Interviewer: A glutamate in a loop of our target, a bacterial DUF59 domain-containing protein, faces the CDR2 loop of a nanobody.

The target is: MRVSSADSEPTSAGEALPAVDARYPDETTPNTTDAIHAAIVEGIKTIYDPEIPVDIWQLGLIYGIEVNEDRTVYVRMTLTSPMCPTAQSLVGQVELAAREAPHVKDATVELVWEPPWTMDSMSEEARLLLGF

The starting nanobody is: QVQLVESGGGLVQAGGSLRLSCAASGFTFDGGLMRWYRQAPGKEREWVAAITLLEGVTYYADSVKGRFTISRDNAKNTVYLQMNSLKPEDTAVYYCNVLLPDEDHRPIDYWGQGTQVTVSA

Folding the sequences together gives this model.
């Protein structure tokens, strides 16, 4: 029972996770749920929508990031259109960003359609930057 | 060199219709966001409608939903704004815009010169 899958909710800010396996060479990022979550968010901010020129975090495509005690990550995301021809590319980029964050052992990304994305889903900063 | 040229503006009576065109050159319709804005005298420029160039997804400001339709013809590199049920408050200069990323993914606006739409009572 060293890693329990039954208790998969993210821990509170500042609580350290169990020690990371030595095969993860980048130990400079703090090993807490909040620090891992923040690292995943920073990776996601480098991913851009192919048609609306803003990163997908500010665009509001990420509906949730769950960082579990066993260092697995579950991301729920959507797209601006259900008929998007680049859907697999964006999902793959999010999966990679989550998997490459320090201390993450595995990541799963689920593409969801509810609630549907609207222009109001993007951050106020992005709306101002784009002139909406 | 990105260029946008609007046409189709004019004088129309309330309740009437107009179709604006925006002919685009200097980029390809394989991604990006084209938009219509308008500016009435003494007011700030406001967004009206947008269309994604690859997927054709459309978006509208609340003030024009159900009355205006944005569309594209990728073969002609042209975006249209069909304006129905026009009201005097739709009187403005209408601008075509395209929003494209630069090499650092920053959004860059390109603007046309505008076309006047006047709706009389």
């Amino acid at each position: 029972m060293r890693v329990s899958s039954a208790d998969s909710e993210p821990t509170s800010a500042g609580e350290a996770l169990p020690a990371v396996d030595a095969r993860y060479p980048d130990e400079t990022t703090p090993n807490t749920t909040d620090a891992i979550h923040a690292a995943i968010v920073e990776g996601i901010k480098t991913i851009y929508d192919p048609e609306i020129p803003v990163d997908i975090w500010q665009l509001g495509l990420i509906y949730g990031i769950e960082v579990n005690e066993d260092r697995t990550v579950y991301v729920r995301m959507t797209l601006t259109s259900p008929m998007c021809p680049t859907a697999q590319s964006l999902v793959g980029q999010v999966e990679l960003a989550a998997r490459e964050a320090p201390h993450v052992k595995d990541a799963t990304v689920e593409l969801v359609w509810e609630p549907p994305w609207t222009m109001d889903s993007m951050s106020e900063e992005a709306r101002l930057l784009l002139g909406f | 060199q990105v260029q946008l040229v609007e046409s189709g503006g004019g004088l129309v009576q309330a309740g009437g219709s107009l179709r604006l065109s925006c002919a685009a050159s200097g980029f390809t319709f394989d991604g990006g966001l084209m938009r219509w804005y308008r500016q009435a005298p003494g007011k700030e420029r406001e967004w009206v409608a947008a269309i994604t160039l690859l997927e054709g997804v459309t978006y509208y400001a609340d003030s024009v939903k159900g009355r205006f339709t944005i569309s594209r013809d990728n073969a002609k590199n042209t975006v249209y704004l069909q304006m129905n049920s026009l009201k005097p408050e739709d009187t403005a200069v209408y601008y075509c815009n395209v929003l494209l990323p630069d090499e650092d993914h920053r959004p860059i606006d390109y603007w046309g010169q505008g076309t006047q739409v006047t709706v009389s009572a």

How do they meet?

Designer: CDR2 hydrogen-bonds to that glutamate, E51, while other binder residues meet the target's tail, L130 to F132. All structures and binding effects here are computed, not measured. Numbering runs sequentially along each chain, without an antibody scheme. Each step changes the incumbent, the best binder so far.

Interviewer: Does E55M/Y59L make the binder less effective? Its E55 touches target E51, C84 and P85, and its Y59 touches target W117 and M119.

Designer: No, it is predicted to be more effective, and becomes the incumbent. M55 adds target S81, and L59 adds target F132. Removing a negative charge beside E51 plausibly helps, though neither change is isolated.

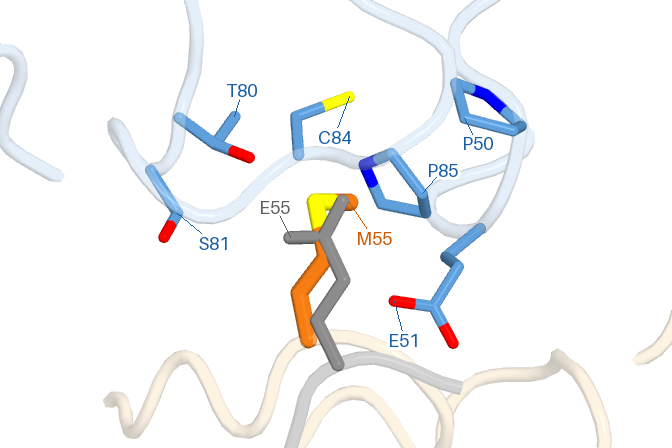
E55M, with the old side chain gray, the new one orange, and target residues including E51, S81, C84 and P85 blue. Only one of the repeated predictions is pictured each time, with dashes for its possible hydrogen bonds; the discussion ignores those that don't recur across predictions.

Interviewer: Binder T52 hydrogen-bonds to target E51 and touches I52, while binder P107 meets target P53 and L129. Should T52R/P107F enhance or reduce affinity?

Designer: It is expected to reduce it greatly. No reliable binding arrangement emerges, so crowding by the larger side chains is only a guess.

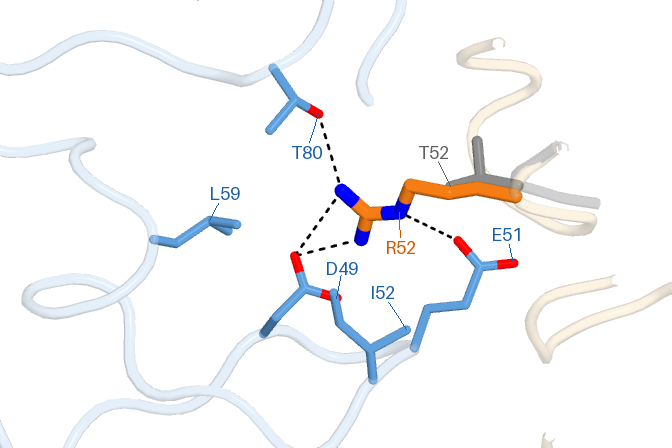
T52R beside target D49, E51, I52 and T80.

Interviewer: Is G32Y/L59M neutral? Binder G32 hydrogen-bonds through its backbone to target E51, and L59 lies against target W117, M119 and F132.

Designer: No, it is predicted to be beneficial, and both changes carry forward. Y32 only grazes E51, and M59 keeps M119 and F132 but loses W117. The contacts don't explain the gain.

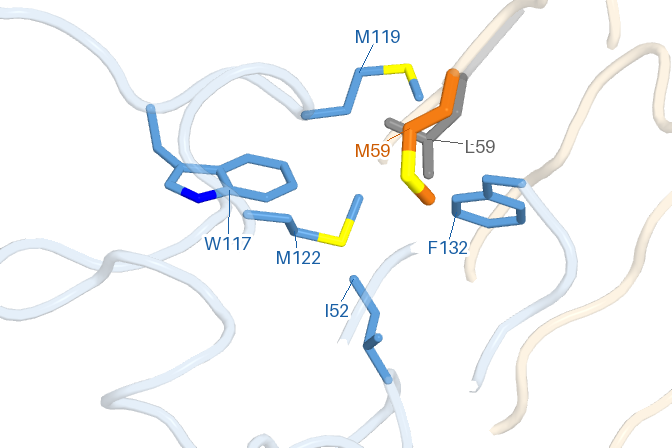
L59M beside target W117, M119 and F132.

Interviewer: Imagine the incumbent with only M59I/L99V changed. Its M59 rests on target M119 and F132, its L99 on target P53. How would affinity compare?

Designer: Modelled affinity is far lower. I59 keeps both partners, while the shorter V99 scarcely reaches P53. This pair alone cannot show which change is responsible.

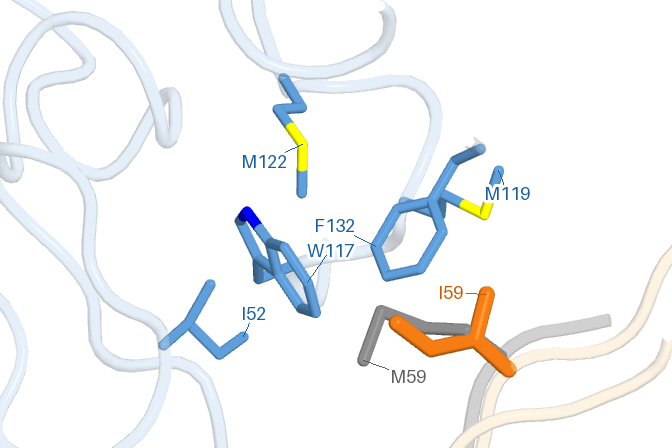
M59I beside target W117, M119 and F132.

Interviewer: Is L54P harmful or helpful? Binder L54 touches target E51 and P85, and its backbone hydrogen-bonds to E51.

Designer: Harmful, the prediction suggests. P54 still touches E51, but the P85 contact goes, as do the backbone bonds from binder positions 53 and 54. Proline lacks an amide hydrogen and restricts the backbone, which probably disrupts the loop's hold on the glutamate.

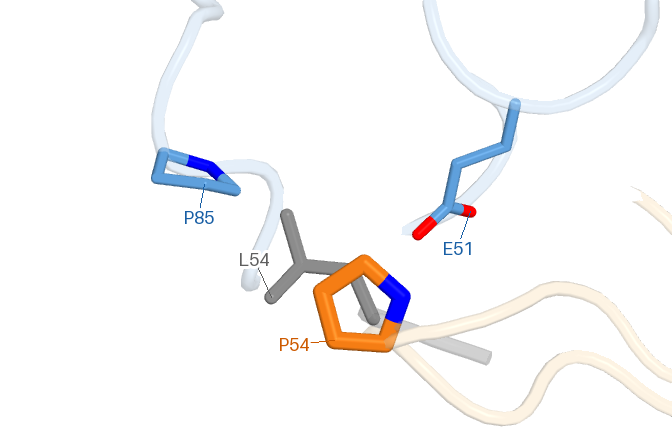
L54P beside target E51 and P85.

Interviewer: Does M59I alone, replacing the methionine against target M119 and F132, weaken the binder?

Designer: Yes, predicted binding is much weaker, even without L99V. Here I59 keeps only M119. Isoleucine branches next to the backbone and may fit this surface less well than flexible methionine.

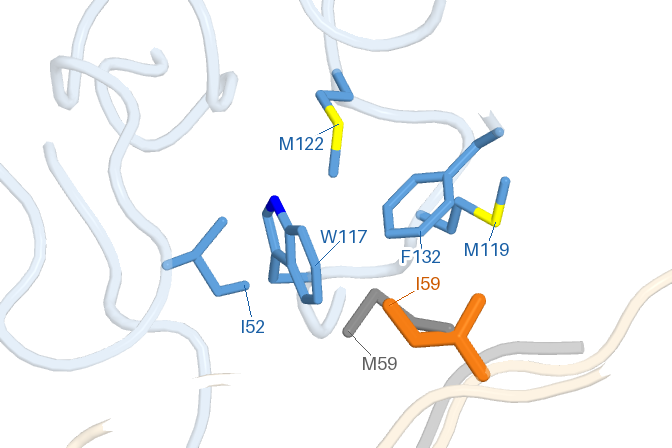
M59I with target M119, M122 and F132.

Interviewer: Binder L33 skims target E51, P53, L130 and F132, and T52 hydrogen-bonds to E51. Is L33G/T52L likely to raise or lower affinity?

Designer: It is expected to lower it sharply, and the complex cannot be modelled with confidence. Losing threonine's hydroxyl could matter, as could a glycine loosening CDR1.

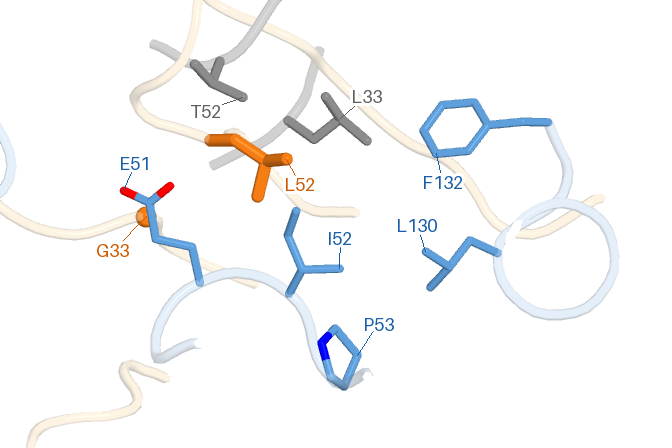
L33G/T52L with target E51, I52, P53, L130 and F132.

Interviewer: Is L99F neutral for binding? The leucine leans on target P53.

Designer: Yes, about neutral in the prediction, so the incumbent stays. F99 keeps P53 and adds target L130, but binder P107 loses P53. The gain and loss may cancel.

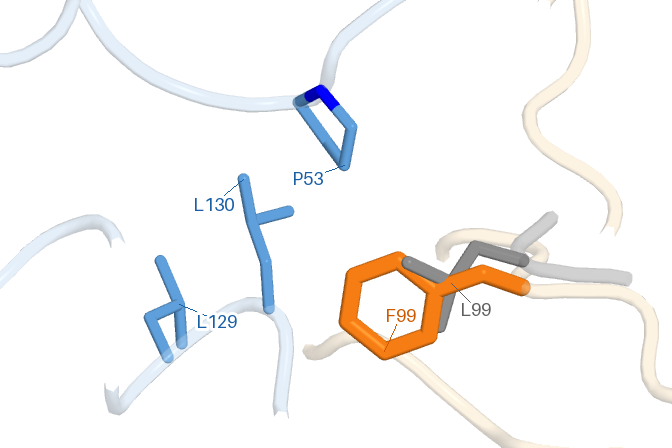
L99F beside target P53, L129 and L130.

Interviewer: Suppose the only difference is L54F/M59W. Binder L54 meets target E51 and P85, and M59 meets target M119 and F132. Where does affinity land?

Designer: Below the incumbent's, as computed. F54 keeps its backbone bond and P85 but stops packing against E51. W59 gains target I52 and W117 while losing F132. Either ring may fit awkwardly, despite added contacts elsewhere.

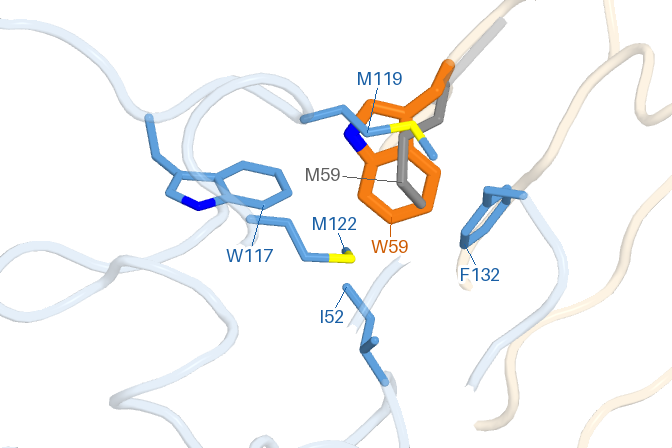
M59W among target I52, W117, M119 and F132.

Interviewer: Does T52I hurt or help? The threonine hydrogen-bonds to target E51 and nestles against it and target I52.

Designer: It is predicted to hurt badly. Isoleucine preserves the packing but cannot make that hydrogen bond. Binder L53 and M55 also lose their backbone bonds to E51, and M55 loses target P85. The hydroxyl seems to organize the loop around the glutamate.

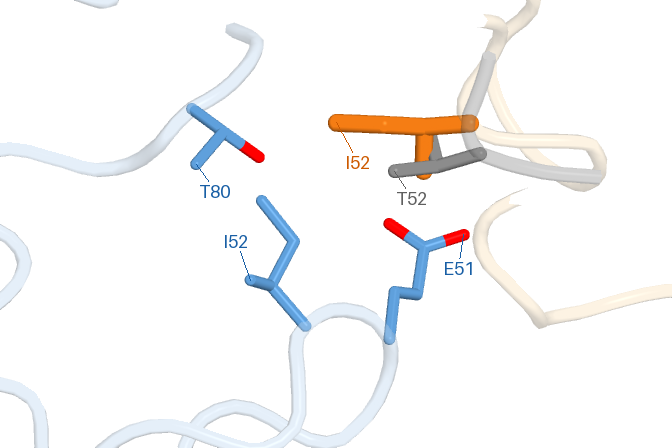
T52I beside target E51, I52 and T80.

Interviewer: Binder P107 sits against target P53. Does P107Y leave the binder less effective?

Designer: No, more effective by prediction, and it becomes the incumbent. Y107 touches the same P53, while binder L54 stops packing against E51. Aromatic rings often stack favorably on proline, which may apply here, but the contacts alone don't account for the improvement.

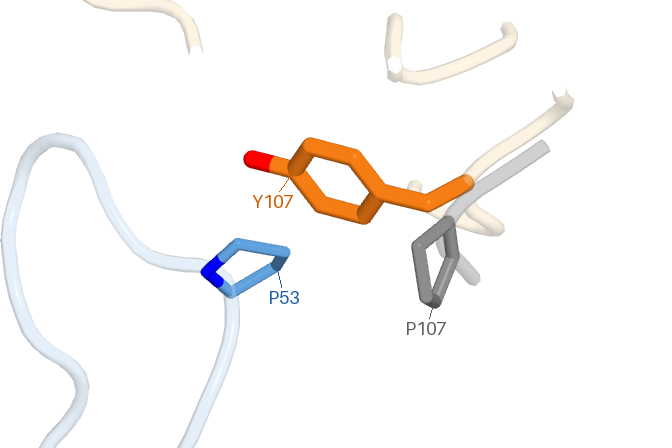
P107Y beside target P53.

Interviewer: Binder L53 and L54 both make backbone bonds to target E51, and L54 touches target P85. Would L53Y/L54P enhance or reduce affinity?

Designer: A large reduction is expected. Both bonds disappear and the binder shifts, with Y53 hardly reaching E51 and P54 resting against it. That fits proline's earlier effect, although tyrosine may contribute.

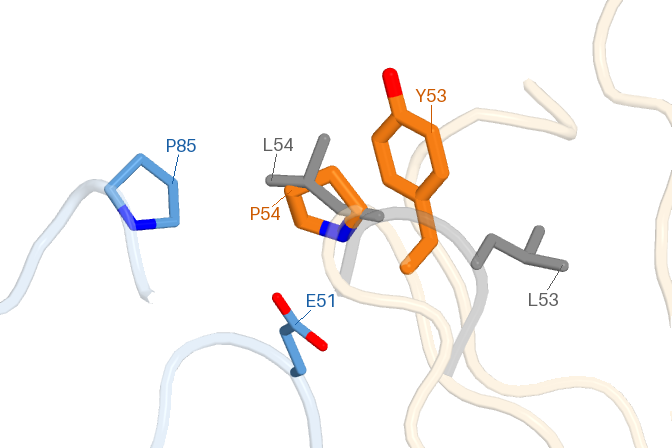
L53Y/L54P beside target E51 and P85.

Interviewer: Binder R35 hydrogen-bonds to the backbone of target L130 and lies against F132, while V57 touches target T80. Is R35W/V57I neutral?

Designer: No, it is modelled as strongly detrimental. W35 keeps F132 and I57 keeps T80, but the bond to L130 goes. Binder Y37 also loses its bond to target G131, and M55 loses target S81. A looser hold on the tail is a plausible cause, though V57I may share the blame.

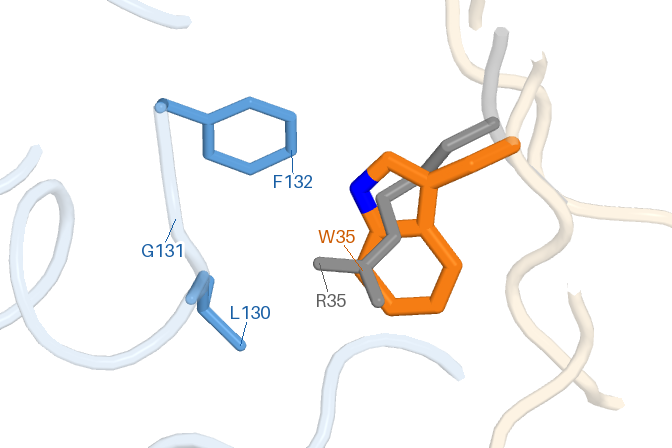
R35W beside target L130, G131 and F132.

Interviewer: Picture R35H/L99I instead, replacing that same arginine and a leucine that now just brushes target P53 and L130. How does affinity compare?

Designer: It is predicted to be lower than the incumbent's. H35 touches F132 without bonding to L130, and I99 remains marginal. Histidine may be too short to reach that backbone, though the two changes aren't separated.

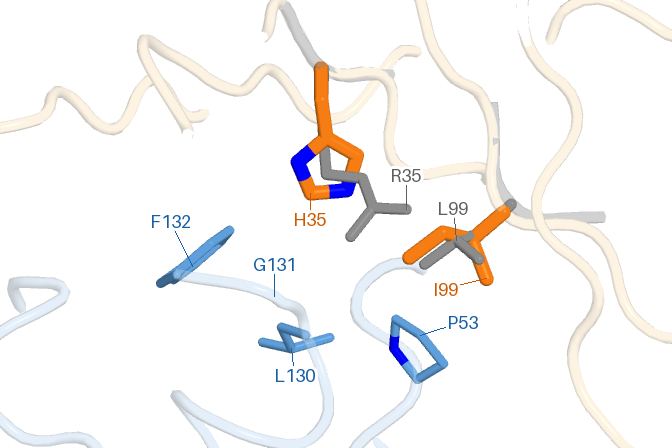
R35H/L99I with target P53, L130, G131 and F132.

Interviewer: Is M55S/M59Y harmful or helpful? Binder M55 makes a backbone bond to target E51 and covers target S81, M83, C84 and P85. M59 meets target M119 and F132.

Designer: Very harmful, according to the prediction, with no dependable structure to inspect. Serine would probably leave much of that patch uncovered. Tyrosine at 59 is accommodated in the starting design, which points toward M55S without proving it.

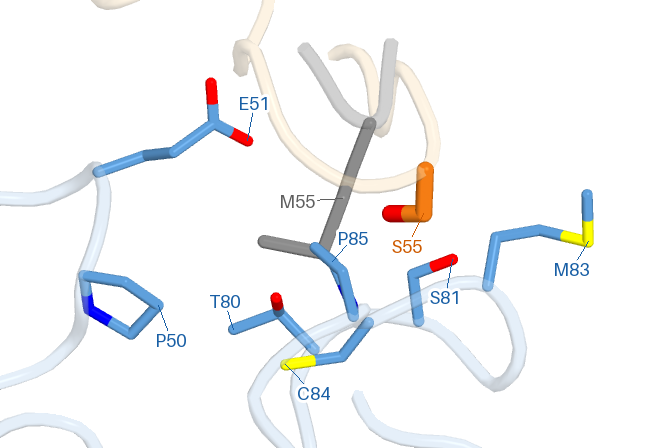
M55S laid onto the earlier design's pose, with target E51, S81, M83, C84 and P85.

Interviewer: Which design is best overall?

Designer: The one carrying G32Y/E55M/Y59M/P107Y. It is predicted to bind far better than the start, with a confidently modelled interface.

Its sequence is: QVQLVESGGGLVQAGGSLRLSCAASGFTFDGYLMRWYRQAPGKEREWVAAITLLMGVTMYADSVKGRFTISRDNAKNTVYLQMNSLKPEDTAVYYCNVLLPDEDHRYIDYWGQGTQVTVSA

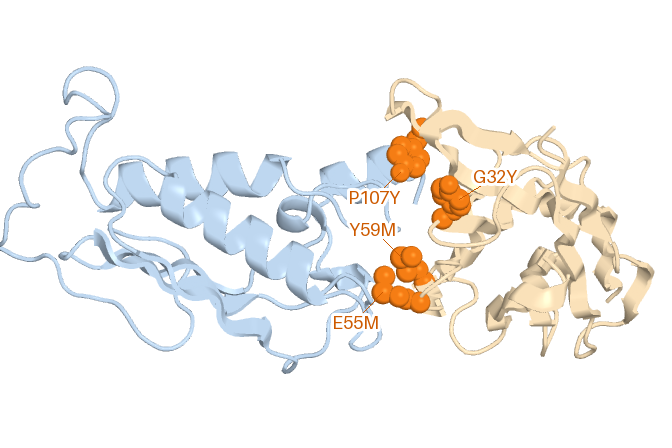
The whole final complex, with the target pale blue, the binder pale orange, and side chains that differ from the start as orange spheres.

Interviewer: So what does this target want from a binder?

Designer: The predictions favor a CDR2 that surrounds target E51 with hydrogen bonds, from a threonine at binder position 52 and the backbone of 53 to 55. They favor a long, uncharged side chain at 55 against the target loop from S81 to P85, and flexible methionine at 59 against target M119 and F132, although both arrive in paired changes. Binder R35 and Y37 hold the tail's backbone, W47 and A50 flank target F132, and tyrosine at 107 suits target P53.

They disfavor proline at 54, isoleucine at 59 and losing the hydroxyl at 52. Less certainly, they argue against an acidic or tiny residue at 55 and against replacing arginine at 35. Extra hydrophobic contact alone does not reliably improve predicted binding.